User: The target is a GFA family protein from Gammaproteobacteria.

Target sequence: MATSLVATCTCGGFRFESEREPIFQLTCHCLHCRQVSQAPSTNFAFFKLAESEVKGKTVVHSFTTDSGTKTIRETCATCGEMLLDRTEGFPQIIGVVADRIQPPYEFQARCHVWVASKCNEVAVPEGVKMFAGNMH

Starting nanobody, numbered sequentially: QVQLVESGGGLVQAGDSLRLSCAASGRDFSVLAMGWFRQAPGKERERVASILTEDGDTDYADSVKGRFTISRDNAKRTLYLQMNTLKPEDTAVYYCAAGASSDFEYWGQGTQVTVSS

Predicted starting complex, target first:
């Protein structure tokens, strides 16, 4: 039997559910993620929005990348934890901060992106694909 | 790294069709999605269409729905944009793009499409 994936913030004011496993998983090192999350990197699991349900109030942090793409990061309106990634480029998908997904889910990054802006002290596991991204 | 090379642009008349191609190469071609963007002189770059790598799910800008079709040939690592019923307002440089996250990290050099009335 398929088990729904559930993600919550620490305070319980936000809930994400998906009937399906993520279609893609990555670790992002971009400066915008680091600023919003206050962490050296962010693990994302991407899901189809049509197979997902999102409840709870969030605060939107939007910005335009060097490529001109408008991207959105959402934090919990109550506790401030980073939760979601959305982009105008792909409105049919939603990214969820993988650390928020409840067990038995285990995150495994398929790749690391934006490593050109990676913190020096953060290690990328051996054998994992890396992409520098467009950050200069 | 991923390299993207567009082709198929040119000068056409309003109402004509044109097919753009984007050849993708690189050792670690592991991307979430690919797409076509365009930029007319003096305007901001805009999304035209996108396609998810995993299952081929597509999305289109309202201005091109019903006229343009994005598709992908996984075996050839080639992305296509079929542009039908072209209008002068479709005149732009068209860029192929690929991304592993919510931002597109890789871009081609662009191919010019000019639609004359």
């Amino acid at each position: 039997m398929a088990t729904s994936l559930v993600a919550t913030c620490t305070c319980g004011g936000f809930r994400f559910e998906s009937e399906r496993e993520p279609i893609f998983q990555l670790t992002c090192h971009c400066l915008h993620c680091r600023q919003v999350s206050q962490a050296p990197s962010t693990n994302f699991a991407f899901f189809k929005l049509a197979e997902s349900e999102v409840k709870g109030k969030t605060v939107v942090h939007s910005f335009t990348t060097d490529s001109g793409t408008k991207t959105i990061r959402e934090t919990c309106a109550t506790c401030g934890e980073m939760l979601l990634d959305r982009t105008e480029g792909f409105p049919q998908i939603i990214g969820v901060v993988a650390d928020r997904i409840q067990p038995p889910y285990e995150f495994q990054a398929r790749c690391h992106v934006w490593v050109a802006s990676k913190c020096n002290e953060v290690a990328v596991p051996e054998g994992v694909k890396m992409f520098a991204g467009n950050m200069h | 790294q991923v390299q993207l090379v567009e082709s198929g642009g040119g000068l056409v008349q309003a109402g004509d069709s044109l097919r753009l191609s984007c050849a993708a190469s690189g050792r670690d071609f592991s991307v979430l999605a690919m797409g076509w963007f365009r930029q007319a002189p003096g305007k901001e770059r805009e999304r035209v269409a996108s396609i998810l790598t995993e299952d081929g799910d597509t999305d289109y800008a309202d201005s091109v729905k019903g006229r343009f079709t994005i598709s992908r040939d996984n075996a050839k690592r080639t992305l296509y944009l079929q542009m039908n019923t072209l209008k002068p307002e479709d005149t732009a440089v068209y860029y192929c793009a690929a991304g592993a996250s919510s931002d597109f990290e890789y871009w081609g050099q662009g191919t010019q499409v000019t639609v004359s009335s």

All structures and effects here come from computer predictions, and none is confirmed by experiment.

The first variant mutates the binder from L to W at position 32 and S to D at position 50. L32 in CDR1 rests on target I23, F46 and I93, while S50 in CDR2 touches target F90 and hydrogen-bonds to the G89 backbone. What happens?

Model: Computed binding goes down, and the start remains the working design. No reliable binding mode emerges. Tryptophan may crowd the hydrophobic patch, or aspartate may bury an unpaired charge.

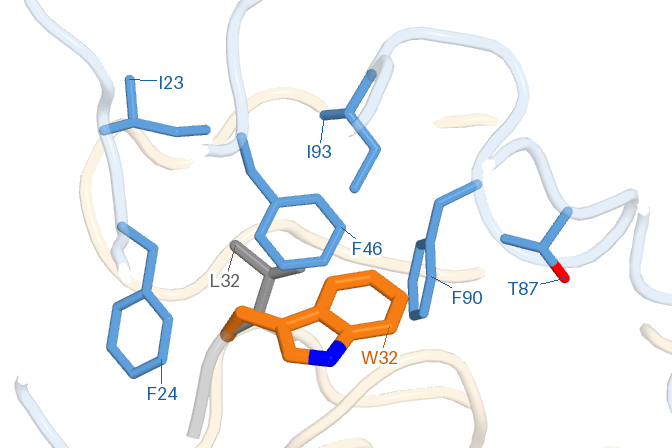
L to W at position 32, overlaid on the starting pose near target I23, F46 and I93, with the old side chain gray, the new orange and the target blue. Throughout, dashed lines are the polar contacts of just the one model drawn; the discussion ignores those that don't recur across predictions.

User: What about D to E at position 57, D to L at position 59 and F to T at position 104? D57 grazes target K48 and Q92, D59 touches P91, and F104 in CDR3 covers G89 and F90.

Model: Predicted affinity is about the same, so nothing is kept. The binder shifts: E57 forms a salt bridge with target K48, L59 meets Q92, and T104 meets M135. These gains may offset lost hydrogen bonds to target R110 and E88.

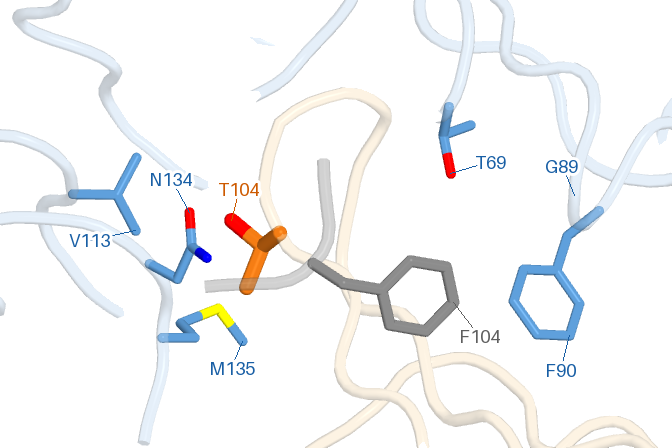
F to T at position 104, with target G89, F90 and M135.

User: And T to A at position 58 with F to Y at position 104? T58 only brushes target Q92, and F104 lies against G89 and F90.

Model: Computed binding goes up sharply, making this the working design. The binder repositions, and Y104 retains the ring's packing while hydrogen-bonding to the target's G89 backbone. A58 stays marginal, so the added hydroxyl is the likelier cause, though it isn't tested alone.

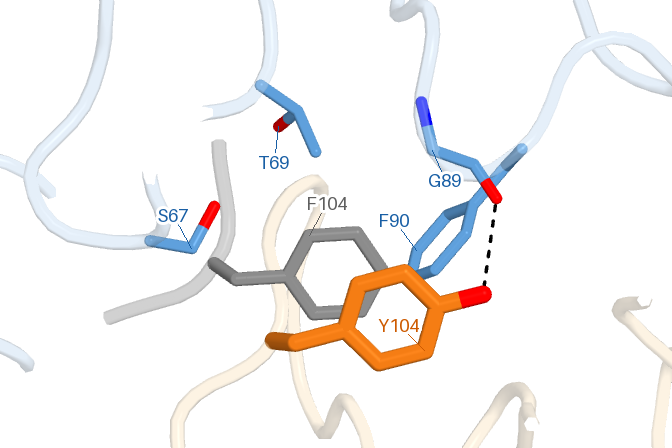
F to Y at position 104, with target G89 and F90.

User: Next come S to D at position 30 and A to E at position 100. S30 has a backbone hydrogen bond to target R110, and A100 touches F131.

Model: The predicted effect is positive, and both mutations join the working design. D30 adds a salt bridge to target R110. E100 forms one with K129, still touches F131 and makes a backbone hydrogen bond to R110. The acids probably complement this basic patch.

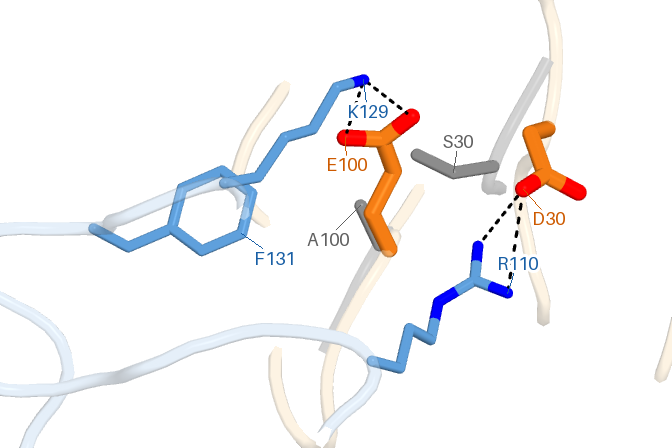
S to D at position 30 and A to E at position 100, with target R110, K129 and F131.

User: How do S to R at position 50 and D to I at position 59 fare? S50 now hydrogen-bonds to target Q92, and D59 sits against P91 and Q92.

Model: Predicted affinity is much lower, so both are dropped. The binder has no dependable placement. The earlier variant with leucine at 59 holds level, which points toward arginine overfilling the serine's space.

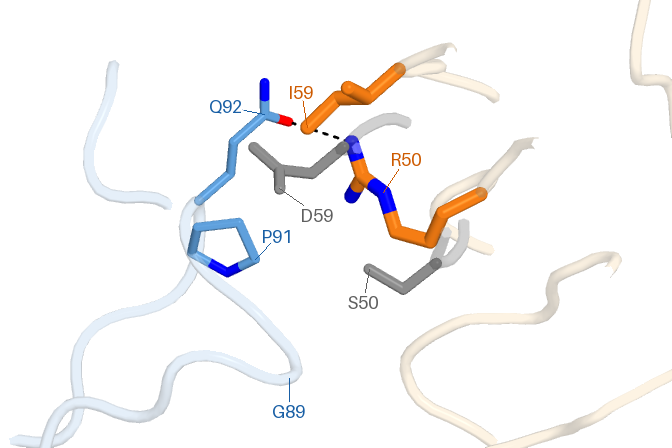
S to R at position 50 and D to I at position 59, with target P91 and Q92.

User: What about E to V at position 54 and E to M at position 105? E54 touches target I23, and E105 touches F131.

Model: Computed binding goes down steeply, and the working design stands. V54 still meets target I23, but M105 moves to N134, M135 and H136. The binder shifts and loses contacts from D30 and L32 to target R110, which may explain the cost.

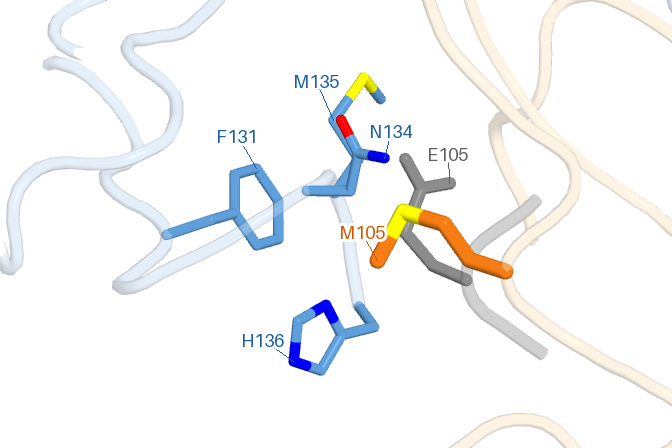
E to M at position 105, with target F131, N134, M135 and H136.

User: Take A to L at position 33 and S to N at position 101. A33 rests on target F90, while S101 skims F24, L26, F90 and their neighbours.

Model: The predicted effect is negative, so neither stays. L33 still touches target F90 and N101 packs against F24, but binder F37 leaves target S67 and T69. The larger side chains may push the surfaces apart.

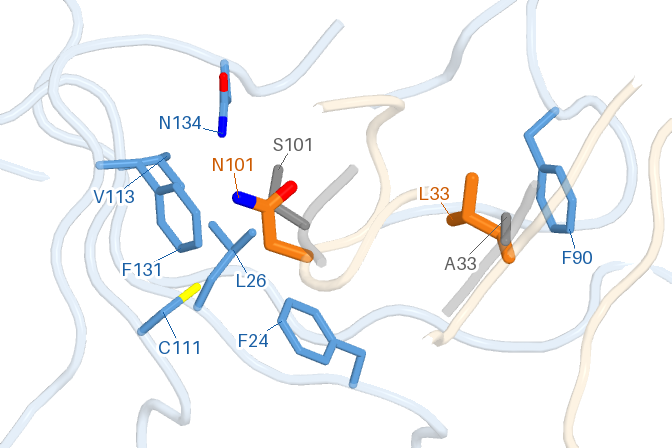
A to L at position 33 and S to N at position 101, with target F24, L26 and F90.

User: What of D to E at position 30, D to Y at position 103 and Y to H at position 106? D30 pairs with target R110, D103 hydrogen-bonds to T65 and S67, and Y106 grazes K129 and F131.

Model: Predicted affinity is lower, and the working design is unchanged. E30 preserves the salt bridge, and H106 makes no lasting contact. Y103 trades the aspartate's hydrogen bonds for ones to target R73 and W114, perhaps a poor exchange.

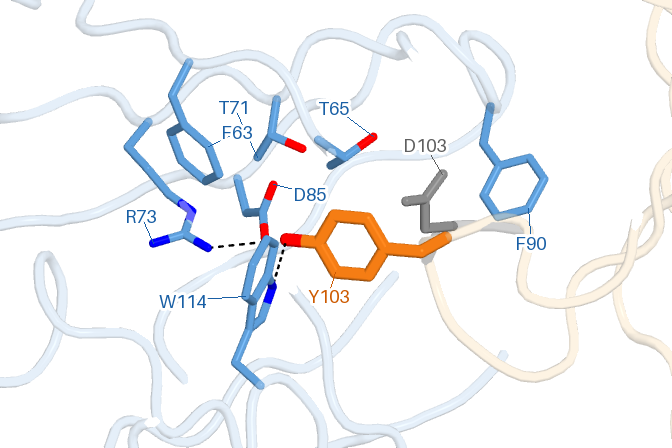
D to Y at position 103, with target T65, R73 and W114.

User: And D to Q at position 57 with D to G at position 59? D57 now has a salt bridge to target K48 and a backbone hydrogen bond to Q92. D59 touches P91 and Q92.

Model: Computed binding goes down, so both aspartates remain. Q57 holds target Q92 but loses the salt bridge, although binder E54 picks up K48. Glycine has no side chain to pack with, which probably contributes.

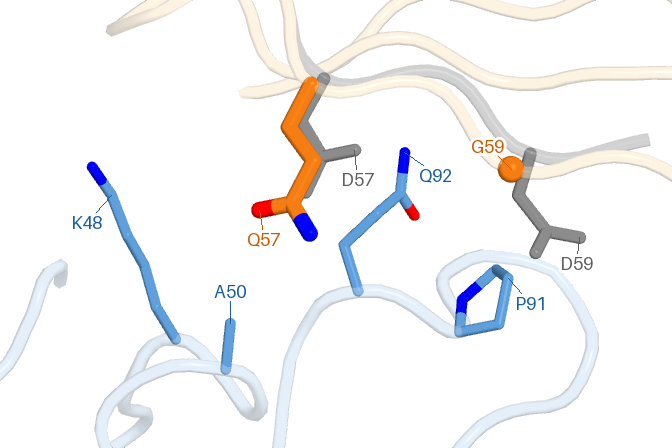
D to Q at position 57 and D to G at position 59, with target K48, P91 and Q92.

User: Consider I to D at position 51 and E to A at position 54. I51 hardly reaches target Q92, and E54 leans on I23.

Model: The predicted effect is strongly negative, and neither is adopted. No convincing complex forms. Position 51 usually faces a nanobody's core, so a charge there could disturb CDR2.

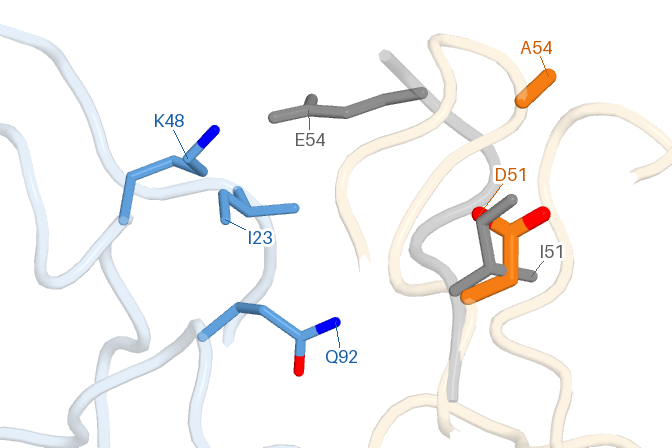
I to D at position 51 and E to A at position 54, overlaid on the working design's pose near target I23, K48 and Q92.

User: What about G to R at position 99 and Y to R at position 106? G99 just brushes target F90, and Y106 skims K129 and F131.

Model: Predicted affinity is far lower, so the working design holds. R99 forms a salt bridge with target D85 and touches T87 and F90, while R106 finds no stable partner. Accommodating R99 may be what displaces the binder and breaks contacts with target R110.

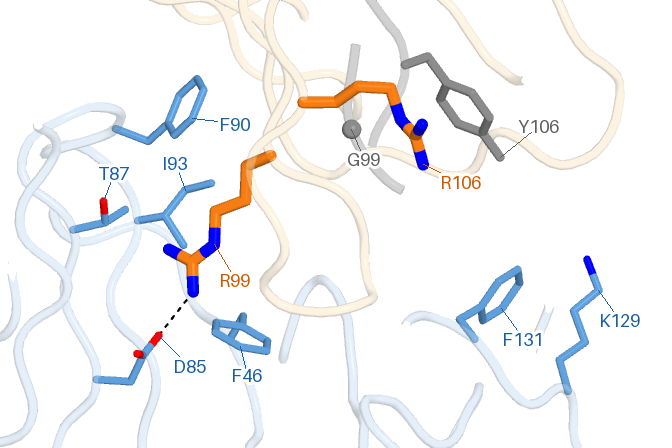
G to R at position 99 and Y to R at position 106, with target D85, T87 and F90.

User: Now A to V at position 33 and I to N at position 51? A33 contacts target F90, and I51 lies at the edge of Q92.

Model: Computed binding goes down a long way, and both are discarded. The binding mode is uncertain. As in earlier variants, crowding at 33 or polarity at 51 could be responsible.

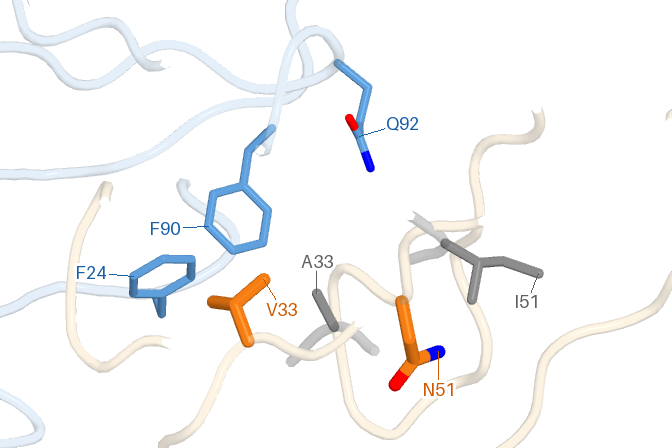
A to V at position 33 and I to N at position 51, with target F24, F90 and Q92.

User: How about S to D at position 50 together with D to Y at position 103? S50 hydrogen-bonds to target Q92, and D103 to T65 and S67.

Model: The predicted effect is heavily negative, leaving the working design as it is. The binder finds no reliable position. That is true of every variant replacing S50, whereas Y103 docks in an earlier one, suggesting the serine matters most.

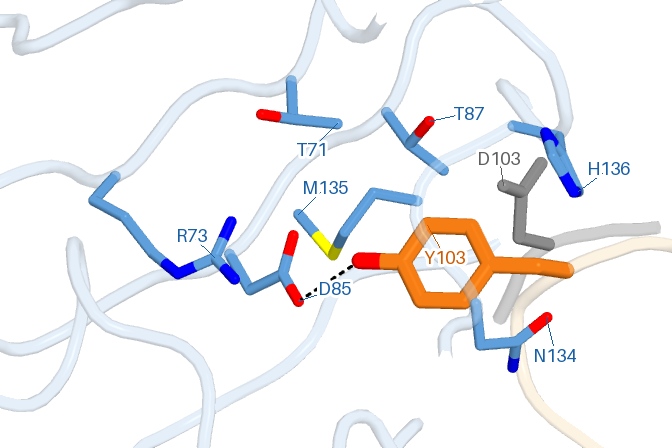
D to Y at position 103, with target T71, R73 and D85.

User: And D to V at position 28 with D to K at position 103? D28 grazes target K129, and D103 bonds to T65 and S67.

Model: Predicted affinity is much lower, so neither carries forward. V28 has no consistent contact. K103 touches target T65 and W114 but lacks the hydrogen bonds, suggesting that this target loop prefers a short acceptor.

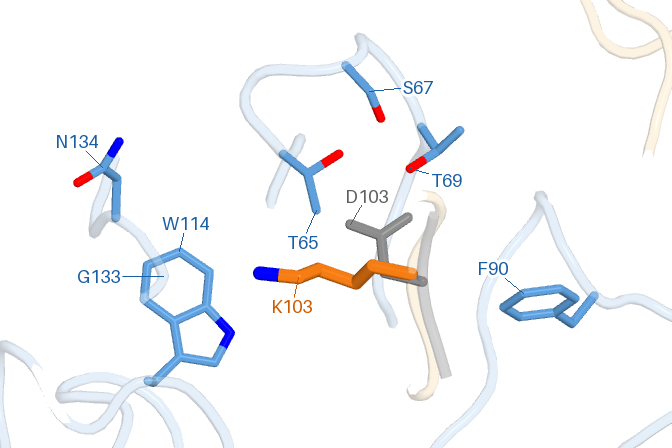
D to K at position 103, with target T65, S67 and W114.

User: What about V to L at position 31, L to V at position 32 and S to N at position 102? V31 brushes target R110, L32 now touches F24 and R110, and S102 touches F24 and F46.

Model: Computed binding goes up, and all three enter the working design. L31 has no regular contact, and V32 nestles against target F24 and F90. N102 adds packing on L26 and a hydrogen bond to D85. A closer fit at 32 and 102 is plausible, but their contributions can't be separated.

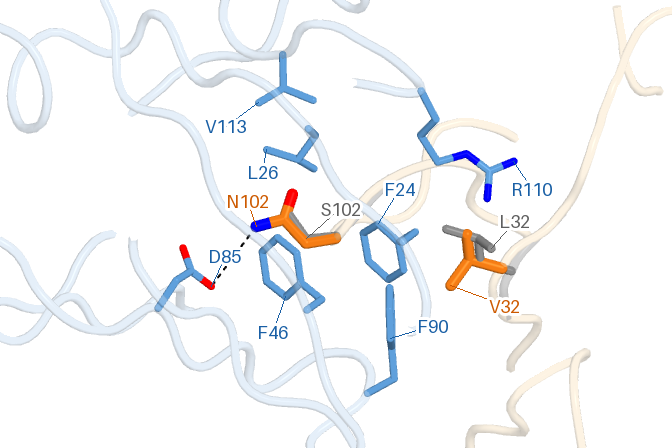
L to V at position 32 and S to N at position 102, with target F24, L26, D85 and F90.

User: Which design is best overall, and what does this target want?

Model: That last variant is best, with a confidently modelled interface and much higher predicted affinity than the start.

Final sequence: QVQLVESGGGLVQAGDSLRLSCAASGRDFDLVAMGWFRQAPGKERERVASILTEDGDADYADSVKGRFTISRDNAKRTLYLQMNTLKPEDTAVYYCAAGESNDYEYWGQGTQVTVSS

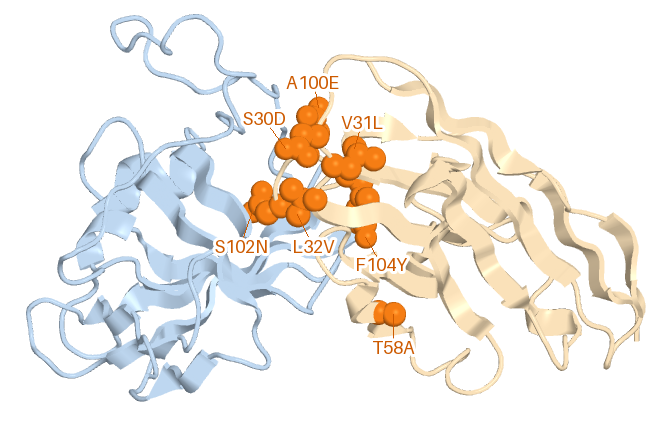
The final complex, with the target pale blue, the binder pale orange and the mutated side chains as orange spheres.

The predictions favor close packing around the target's G89 to Q92 loop. On the binder, that means compact hydrophobic residues at 32 and 33, leucine at 52, a small hydrogen-bonding serine at 50, and tyrosine at 104 to reach the target's backbone.

Around this centre, they favor acids at binder positions 30 and 100 for target R110 and K129, and at 55 and 57 for K48. Short polar side chains suit CDR3, with N102 meeting target D85 and D103 meeting T65 and S67.

Since mutations come in groups, individual roles remain inferences. The predictions argue against tryptophan at 32, extra bulk at 33 or 99, charge at 50, polarity at 51, replacing D103, and changes that pull CDR1 away from target R110.